Side-chain replacements in a minibinder against a MarR family regulator

The target was a DNA-binding transcriptional regulator of the MarR family.

Target sequence: MTVRWLDAREQRAWRSLMTVQEDLPEFLDRKLRQRSGLSRADYEVLAHLSEAPEGQLRSFELGGLLRWEKSRLSQHLGRMQTRGLVVRSRCATDQRGAVIAISPLGRERIEEAAPEHVADVREVLIDHLSEAELELLIQVGDKVRERVEQLGRGRTDGDETSGEGADRPGDADLGGSRPPRLRG

Starting binder sequence: SDDEERRRARLRRLFRSAFRRWYEDEGDDSEDFEEEAEEAFEAILERYGPRAEWLIERLAEFFQ

Predicted complex (target, then binder):
């Protein structure tokens, strides 16, 4: 079997990406826990809820946004509810309609934690990047996400030369498609 | 027309696929399930307004 190995430069680029993927979350998660007592999982749940209309999301929505399996989400929300950070309620007409709401305590915790978390992200990464490096990071991230999506769908893009990578032209509202700021 | 109807139909299909994947292990009465999915879809459109498309596409990305 013939393997198309990475050359030295490609290998360094790959290892740099893997190192960042491993080290950066570990550092940030430690700081987050030290400053706020929140795990990364706690923080992401609270961030999504705080940005949602009325501070509420269905479990289906939250699971998809977090990319968590249903059992993991249910267990973690149970622990967060015991700590008073979220409230679970049931839709009266639908057993699948469980609604997760941020509590007043949860909102206080995320509002206190988010500025410090952003400051840590700036100190370890953002403030050290040039404008060109920020733009390159965005471009690389977008390319990889698009390829992962295509390969996961089994889609073949060989006979369509359409230029739209993602958004509809009529919906080129940068604000309307932006990720929540508190996530990260 | 047209373009808006086509866009809504696409979003509905994306949403229903993701909704089905999330609940696939809970059994399915297809009549009740489809009605629940449609109600959830409409609720998301109403609650999120302009952002609904982004949200539905993000959910669909996760569930494929």
């Amino acid at each position: 079997m013939t393997v198309r190995w990475l050359d030295a430069r490609e290998q360094r680029a790959w290892r740099s990406l893997m190192t960042v993927q491993e080290d950066l979350p570990e550092f940030l998660d430690r700081k987050l826990r030290q400053r706020s007592g929140l795990s990364r999982a706690d923080y992401e749940v609270l961030a999504h809820l705080s940005e949602a209309p009325e501070g509420q999301l269905r479990s289906f929505e939250l699971g998809g946004l977090l990319r968590w399996e249903k059992s993991r989400l249910s267990q973690h929300l149970g622990r967060m509810q015991t700590r008073g950070l979220v409230v679970r309620s049931r839709c009266a007409t639908d057993q699948r309609g469980a609604v997760i709401a941020i509590s007043p305590l949860g909102r206080e915790r995320i509002e206190e934690a988010a500025p410090e978390h952003v400051a840590d992200v700036r100190e370890v990464l953002i403030d050290h990047l040039s404008e060109a490096e920020l733009e390159l990071l965005i471009q690389v991230g977008d390319k990889v996400r698009e390829r992962v999506e295509q390969l996961g769908r089994g889609r073949t893009d060989g006979d369509e030369t359409s230029g739209e990578g993602a958004d509809r032209p009529g919906d080129a509202d940068l604000g309307g498609s932006r990720p929540p700021r508190l996530r990260g | 027309s047209d373009d808006e109807e086509r866009r809504r139909a696409r979003l509905r299909r994306l949403f229903r696929s993701a909704f089905r994947r999330w609940y696939e292990d809970e059994g399915d009465d297809s009549e009740d399930f489809e009605e629940e999915a449609e109600e959830a879809f409409e609720a998301i459109l109403e609650r999120y307004g302009p952002r609904a498309e982004w949200l539905i596409e993000r959910l669909a990305e996760f569930f494929q």

All structures and binding outcomes here were predicted by a computer model, and none was measured.

Trial 1. The starting design, the first parent sequence, received Trp22Phe/Ala43Glu/Glu61Asp. Binder Trp22, in helix 1, had touched target Ser59, Phe60, Gly63, Glu69, Lys70 and Leu73. Binder Ala43, in helix 2, had no consistent partner, and Glu61, in helix 3, had paired with target Arg67. Predicted affinity increased, and all three replacements were kept. Phe22 retained target Ser59, Phe60 and Lys70, Asp61 only grazed Arg67, and Glu43 formed a salt bridge with target Arg58. That new charge pair may have helped, although its share was not isolated.

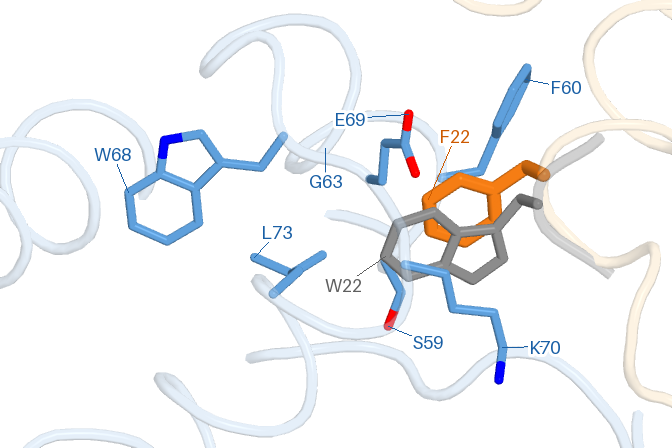
Trp22Phe beside target Ser59, Phe60 and Lys70, with the old side chain gray, the new one orange and target residues blue. These views use one predicted model apiece and draw its polar contacts as dashes; some don't hold up in repeat predictions, and the text doesn't count them.

Trial 2. Glu36Asp shortened a helix 2 side chain that had formed a salt bridge with target Arg96 while lying near the like-charged Asp94. Computed binding stayed about level, and the parent sequence was retained. Asp36 had the same partners, suggesting that either acid could reach the arginine and that neither escaped the nearby negative charge.

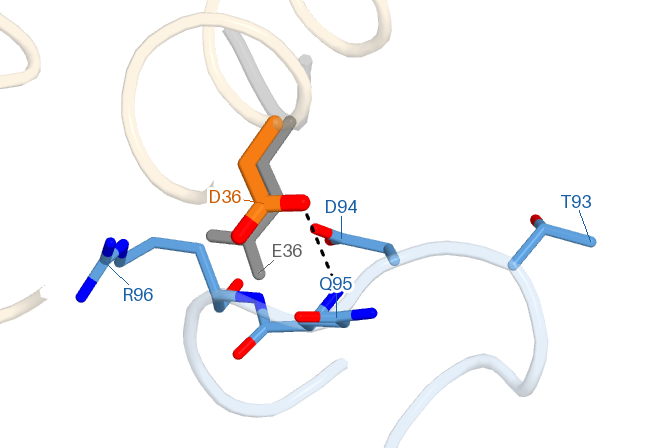
Glu36Asp near target Asp94 and Arg96.

Trial 3. Tyr23Val/Arg47Asn/Asp61Trp altered each helix. Binder Tyr23 had rested against target Phe60 and Lys70, Arg47 had touched target Pro53 and paired with target Glu61, and Asp61 had grazed target Arg67. The predicted effect was negative, so the set was dropped. The binder could not be placed reliably on the target, leaving no new contacts to explain which replacement mattered.

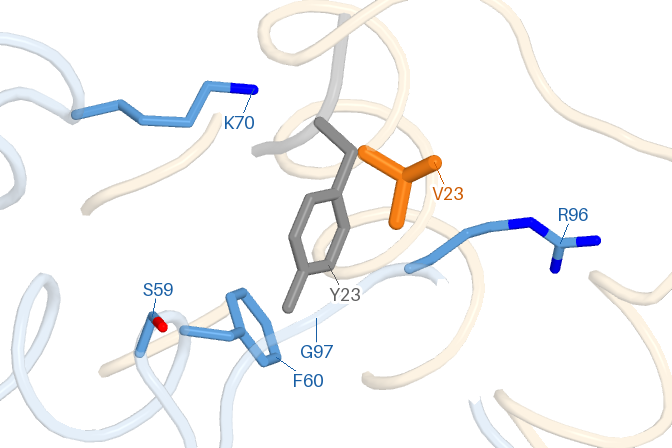
Tyr23Val with target Phe60, Lys70 and Arg96.

Trial 4. Tyr48Phe removed the hydroxyl from a helix 2 residue that had hydrogen-bonded to target Glu61. Predicted affinity increased greatly, and this variant became the parent sequence. Phe48 lay against target Pro53 and Leu57. Binder Arg47 gained a hydrogen bond to the backbone of target Pro53 and a salt bridge with Glu54, while binder Arg58 met target Leu65. Without its hydroxyl, the ring was probably free to settle on a nonpolar patch, which can be worth more than a hydrogen bond that competes with water.

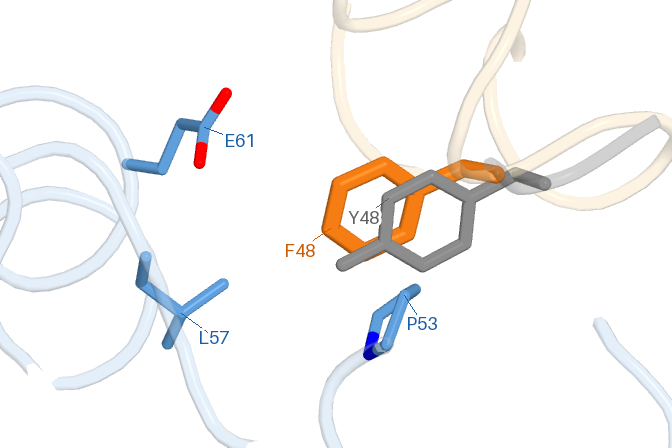
Tyr48Phe among target Pro53, Leu57 and Glu61.

Trial 5. Glu43Asn/Arg47Lys changed two charged residues in helix 2. Glu43 had paired with target Arg58, while Arg47 had paired with target Glu54 and hydrogen-bonded to the backbone of Pro53 and Gln56. Computed binding went down, and neither replacement was kept. The binder shifted, Asn43 scarcely reached target Arg58, Lys47 paired with target Glu61, and Phe48 left target Pro53. Both could have contributed, since asparagine lacks the charge and lysine lacks arginine's broad array of hydrogen-bond donors.

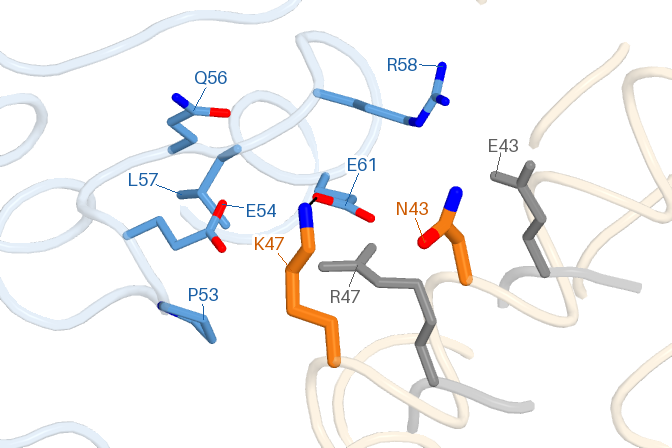
Glu43Asn/Arg47Lys with target Pro53, Glu54, Gln56, Arg58 and Glu61.

Trial 6. Phe15Leu/Arg47Tyr replaced a helix 1 ring that had touched target Phe60, along with the arginine that had engaged target Pro53, Glu54 and Gln56. The variant was expected to be a much weaker binder and was set aside. Leu15 still reached Phe60, but Tyr47 merely leaned on Pro53, and binder Phe48 lost that proline. New salt bridges elsewhere apparently did not compensate. The missing polar contacts at position 47 offered the likelier explanation, though a cost from Leu15 remained possible.

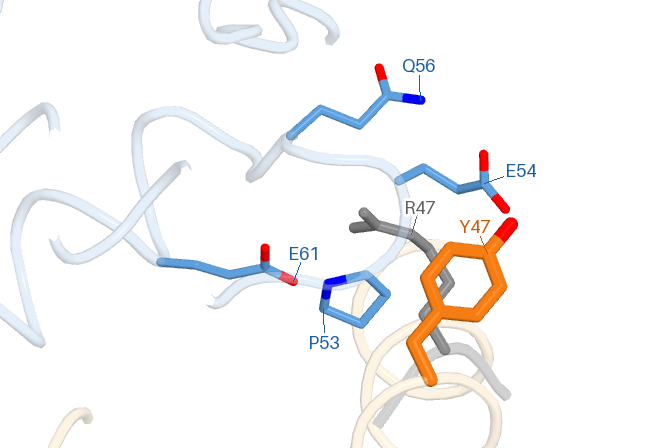
Arg47Tyr beside target Pro53, Glu54 and Gln56.

Trial 7. Glu43Leu alone replaced the acid that had formed a salt bridge with target Arg58. Predicted affinity decreased, so the parent sequence kept Glu43. Leu43 made only marginal contact with that arginine, and binder Arg47 lost its pairing with target Glu54. This single replacement suggested that a negative charge suited the position, in agreement with trials 1 and 5.

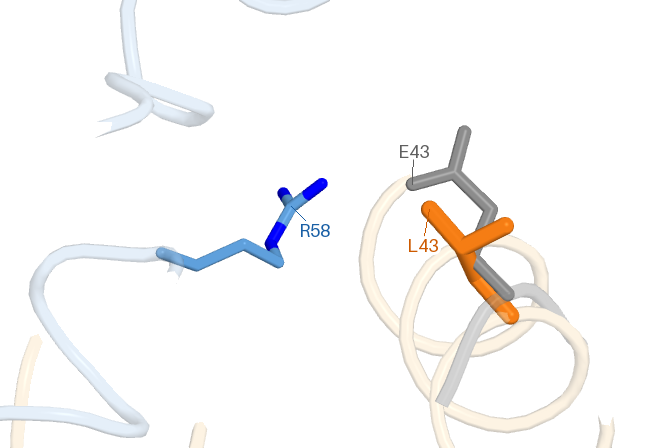
Glu43Leu opposite target Arg58.

Trial 8. Leu55Pro/Leu59Gly replaced two leucines in helix 3. Leu55 had contacted target Leu65, and Leu59 had covered target Phe60, Glu61 and Gly64. The predicted effect was strongly negative, and the pair was discarded. No dependable arrangement of the complex emerged, so any explanation rested on general chemistry. Proline interrupts a helix's backbone hydrogen bonding, while glycine adds flexibility and offers no side chain for packing.

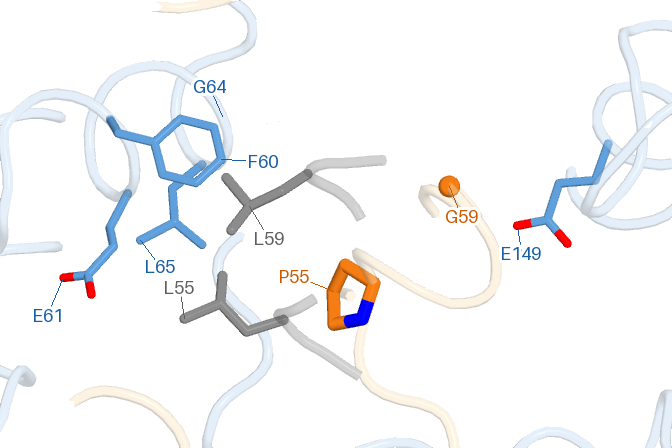
Leu55Pro/Leu59Gly laid onto the parent's pose, near target Phe60, Gly64 and Leu65.

Trial 9. Phe19His/Leu59Glu put polar side chains into helices 1 and 3. Phe19 had touched target Phe60 and Arg96, and Leu59 had touched target Phe60, Glu61 and Gly64. The variant was inferior by the score and was not kept. The binder moved, and both new residues retained only Phe60. Polar groups probably made poorer neighbours for that ring, since burying them means stripping away water, but their separate effects were unresolved.

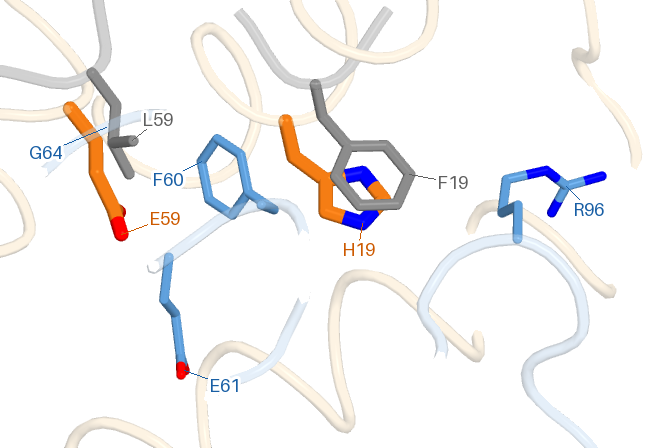
Phe19His/Leu59Glu around target Phe60, Glu61, Gly64 and Arg96.

Trial 10. In Phe15Ile/Trp54Lys/Asp61Thr, the outgoing Phe15 had contacted target Phe60. In helix 3, Trp54 had lain against target Leu65 and Pro169, and Asp61 had by now formed a salt bridge with target Arg67. Computed binding went down, leaving the parent sequence unchanged. In a shifted complex, Ile15 still met Phe60, but Lys54 only brushed Pro169 and Thr61 no longer paired with Arg67. Lost nonpolar packing and the lost charge pair were both plausible causes.

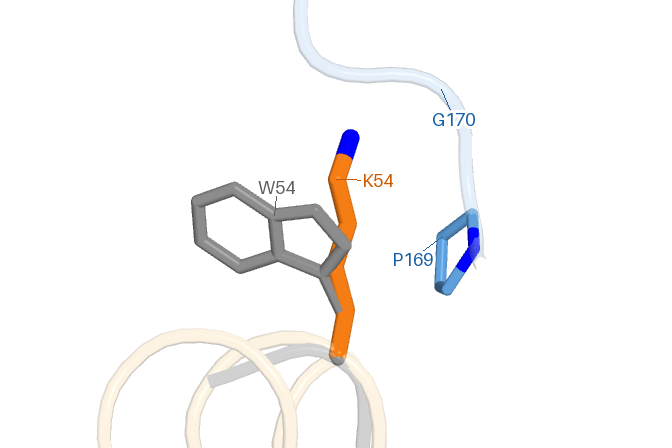
Trp54Lys near target Pro169 and Gly170, with the old binder laid onto the new pose.

Trial 11. The replacements were Arg10Tyr/Ala18Met/Glu43Tyr. In helix 1, Arg10 had made no lasting target contact and Ala18 had sat against target Phe60, while Glu43 in helix 2 had paired with target Arg58. Predicted affinity decreased sharply, and the set was rejected. The binder's placement was too uncertain for contacts to be read. Crowding at position 18 and loss of charge at 43 were possible reasons.

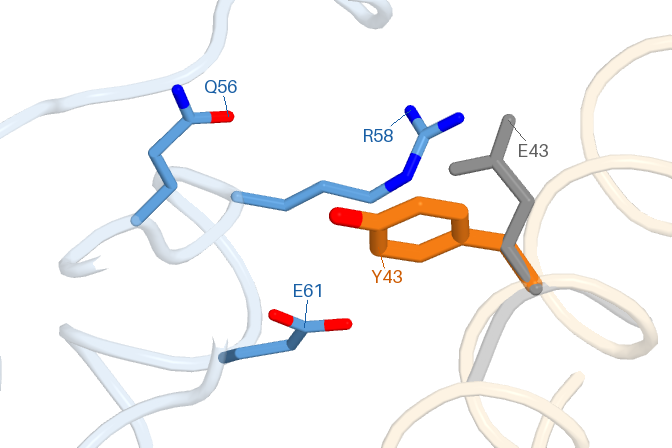
Glu43Tyr laid onto the parent's pose, near target Gln56, Arg58 and Glu61.

Trial 12. Arg47Lys/Phe48Tyr/Arg51Lys made three chemically conservative replacements. Arg47 had engaged target Pro53, Glu54 and Gln56, Phe48 had rested on target Pro53 and Leu57, and Arg51 in helix 3 had no regular partner. The variant was far inferior by the score and was dropped. Lys47 and Tyr48 both turned to target Glu61, while Lys51 remained unengaged. The binder shifted, and its Trp54 and Arg58 lost their packing against target Leu65. Together with trial 4, this suggested that the hydroxyl drew position 48 away from its nonpolar patch, although Lys47 may have added to the loss.

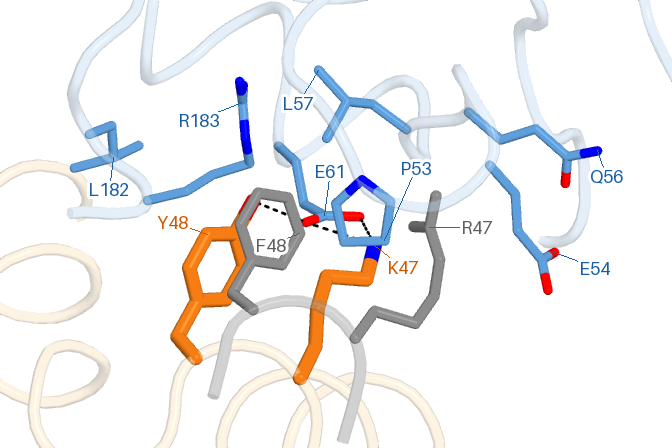
Arg47Lys/Phe48Tyr with target Pro53, Glu54, Leu57 and Glu61.

Trial 13. Arg10Lys/Phe19Gln/Arg58Gln altered helices 1 and 3. Arg10 had lacked a steady partner, and Phe19 had touched target Phe60 and Arg96. Binder Arg58 had hydrogen-bonded to the backbone of target Gly64 and Leu65, despite lying near the positive Arg67. The predicted effect was negative, and nothing was carried forward. Gln19 kept only Phe60, neither Lys10 nor Gln58 held a target contact, and binder Glu36 lost its salt bridge with target Arg96. These losses probably outweighed any relief of charge repulsion.

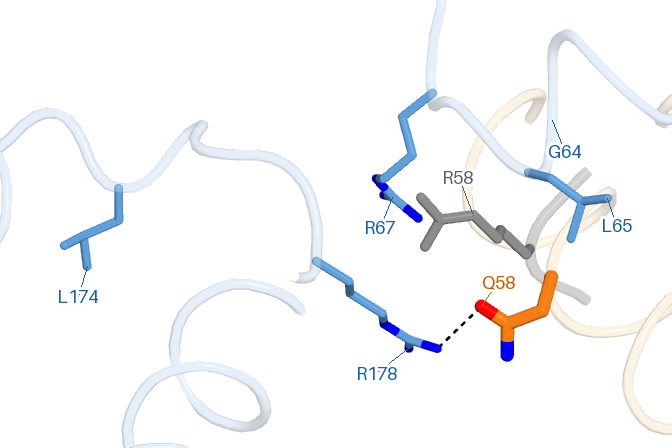
Binder Arg58Gln beside target Gly64, Leu65 and Arg67.

Trial 14. Phe48Gln exchanged the ring that had covered target Pro53 and Leu57 for a polar amide. Computed binding went down steeply, so Phe48 stayed. Gln48 reached Pro53 but not Leu57, and binder Arg47 lost its bonds to target Glu54 and the Pro53 backbone. Those were the same bonds gained in trial 4, suggesting that the nonpolar ring both covered the patch and helped position its neighbour.

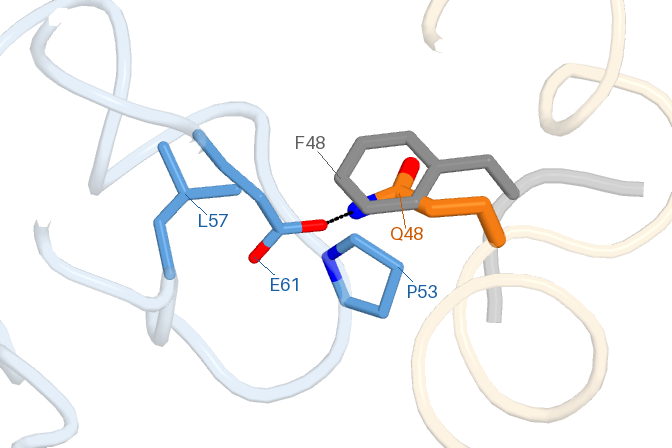
Phe48Gln among target Pro53, Leu57 and Glu61.

Trial 15. Tyr23His/Phe62Val made two side chains smaller. Tyr23, in helix 1, had touched target Lys70 and Arg96 and hydrogen-bonded to the latter's backbone. Phe62, in helix 3, had lain against target Arg67 and Trp68. The variant was expected to be a stronger binder and became the parent sequence. His23 contacted target Phe60 and Arg96, while Val62 met target Gly64 and Arg67. Binder loop residues Glu26 and Gly27 gained backbone hydrogen bonds with Arg96, although binder Leu59 lost target Glu61 and Gly64. Reduced bulk may have let the loop settle closer, but neither replacement was tested alone.

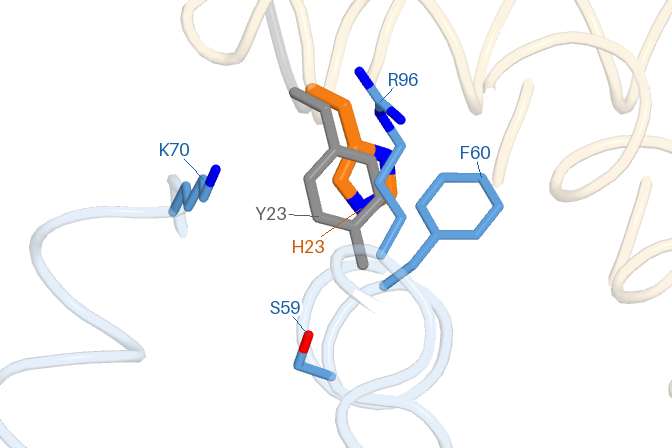
Tyr23His with target Phe60, Lys70 and Arg96.

Trial 16. Ala18Tyr/Phe48Lys replaced the alanine next to target Phe60 and the ring on target Pro53 and Leu57. Predicted affinity decreased greatly, and both replacements were discarded. No trustworthy complex was available to explain the result. A charge on the nonpolar patch would fit the earlier behaviour of position 48, and tyrosine may also have been too large at 18.

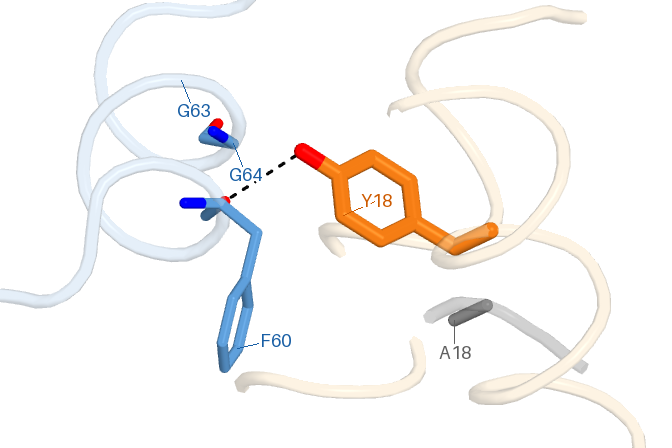
Ala18Tyr near target Phe60, Gly63 and Gly64.

Trial 17. Glu26Trp/Phe63Ile changed two residues outside the helices. Glu26 had formed a salt bridge with target Lys70 and a backbone hydrogen bond with Arg96, while Phe63 had covered target Phe60, Gly63 and Gly64. Computed binding went down by a large margin, and the parent sequence stood. The binding geometry was uncertain, so contacts gave no answer. The charge pair may have been missed, and branched isoleucine may have fitted over the glycines less well than a flat ring.

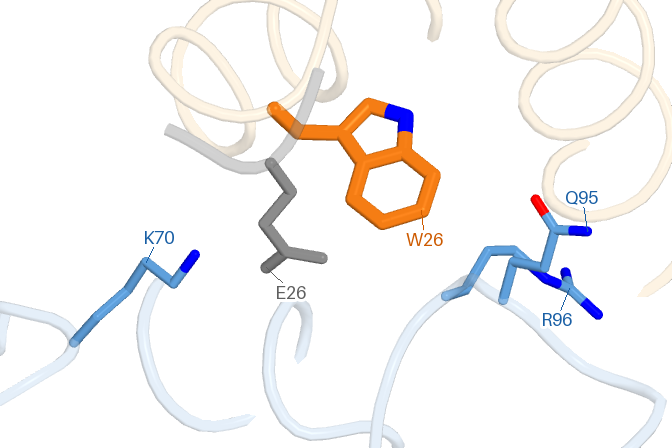
Glu26Trp beside target Lys70, Gln95 and Arg96.

The best design came from trial 15 and carried Trp22Phe/Tyr23His/Ala43Glu/Tyr48Phe/Glu61Asp/Phe62Val. It was expected to be a much stronger binder than the starting design.

Final binder sequence: SDDEERRRARLRRLFRSAFRRFHEDEGDDSEDFEEEAEEAFEEILERFGPRAEWLIERLADVFQ

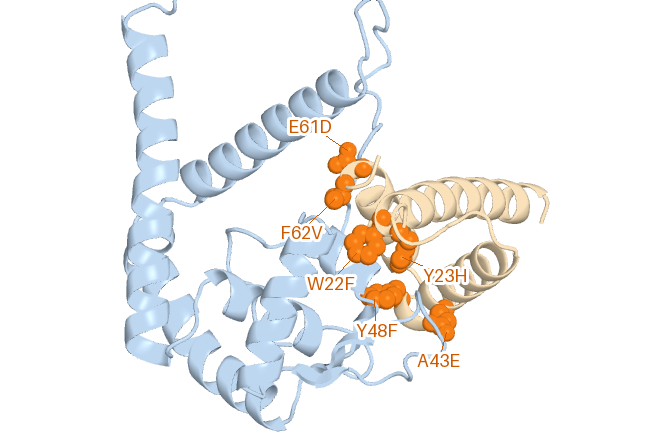
The final complex, with the target pale blue, the binder pale orange and side chains that differ from the start as orange spheres.

The predictions favored a largely nonpolar cluster around target Phe60, formed by binder Phe15, Ala18, Phe19, Phe22, His23, Leu59 and Phe63, with Trp54 and Leu55 covering target Leu65. The clearest individual preference was for phenylalanine at binder position 48, against target Pro53 and Leu57, where tyrosine and glutamine were each far inferior by the score.

Around these patches, the predictions favored complementary charges and hydrogen bonds to the backbone. Binder Glu43 paired with target Arg58 and Arg90, Asp25 and Glu26 with target Lys70, and Asp61 with target Arg67. Either acid served at position 36, opposite target Arg96. Binder arginines 47 and 58 reached the target backbone, though neither was replaced alone.

The predictions argued against polar groups at position 48 and against removing the acid at 43. Less certainly, because the replacements came in groups, they also disfavored bulk at 18, polar residues at 19 and 59, loss of either backbone-binding arginine, and proline or glycine within helix 3.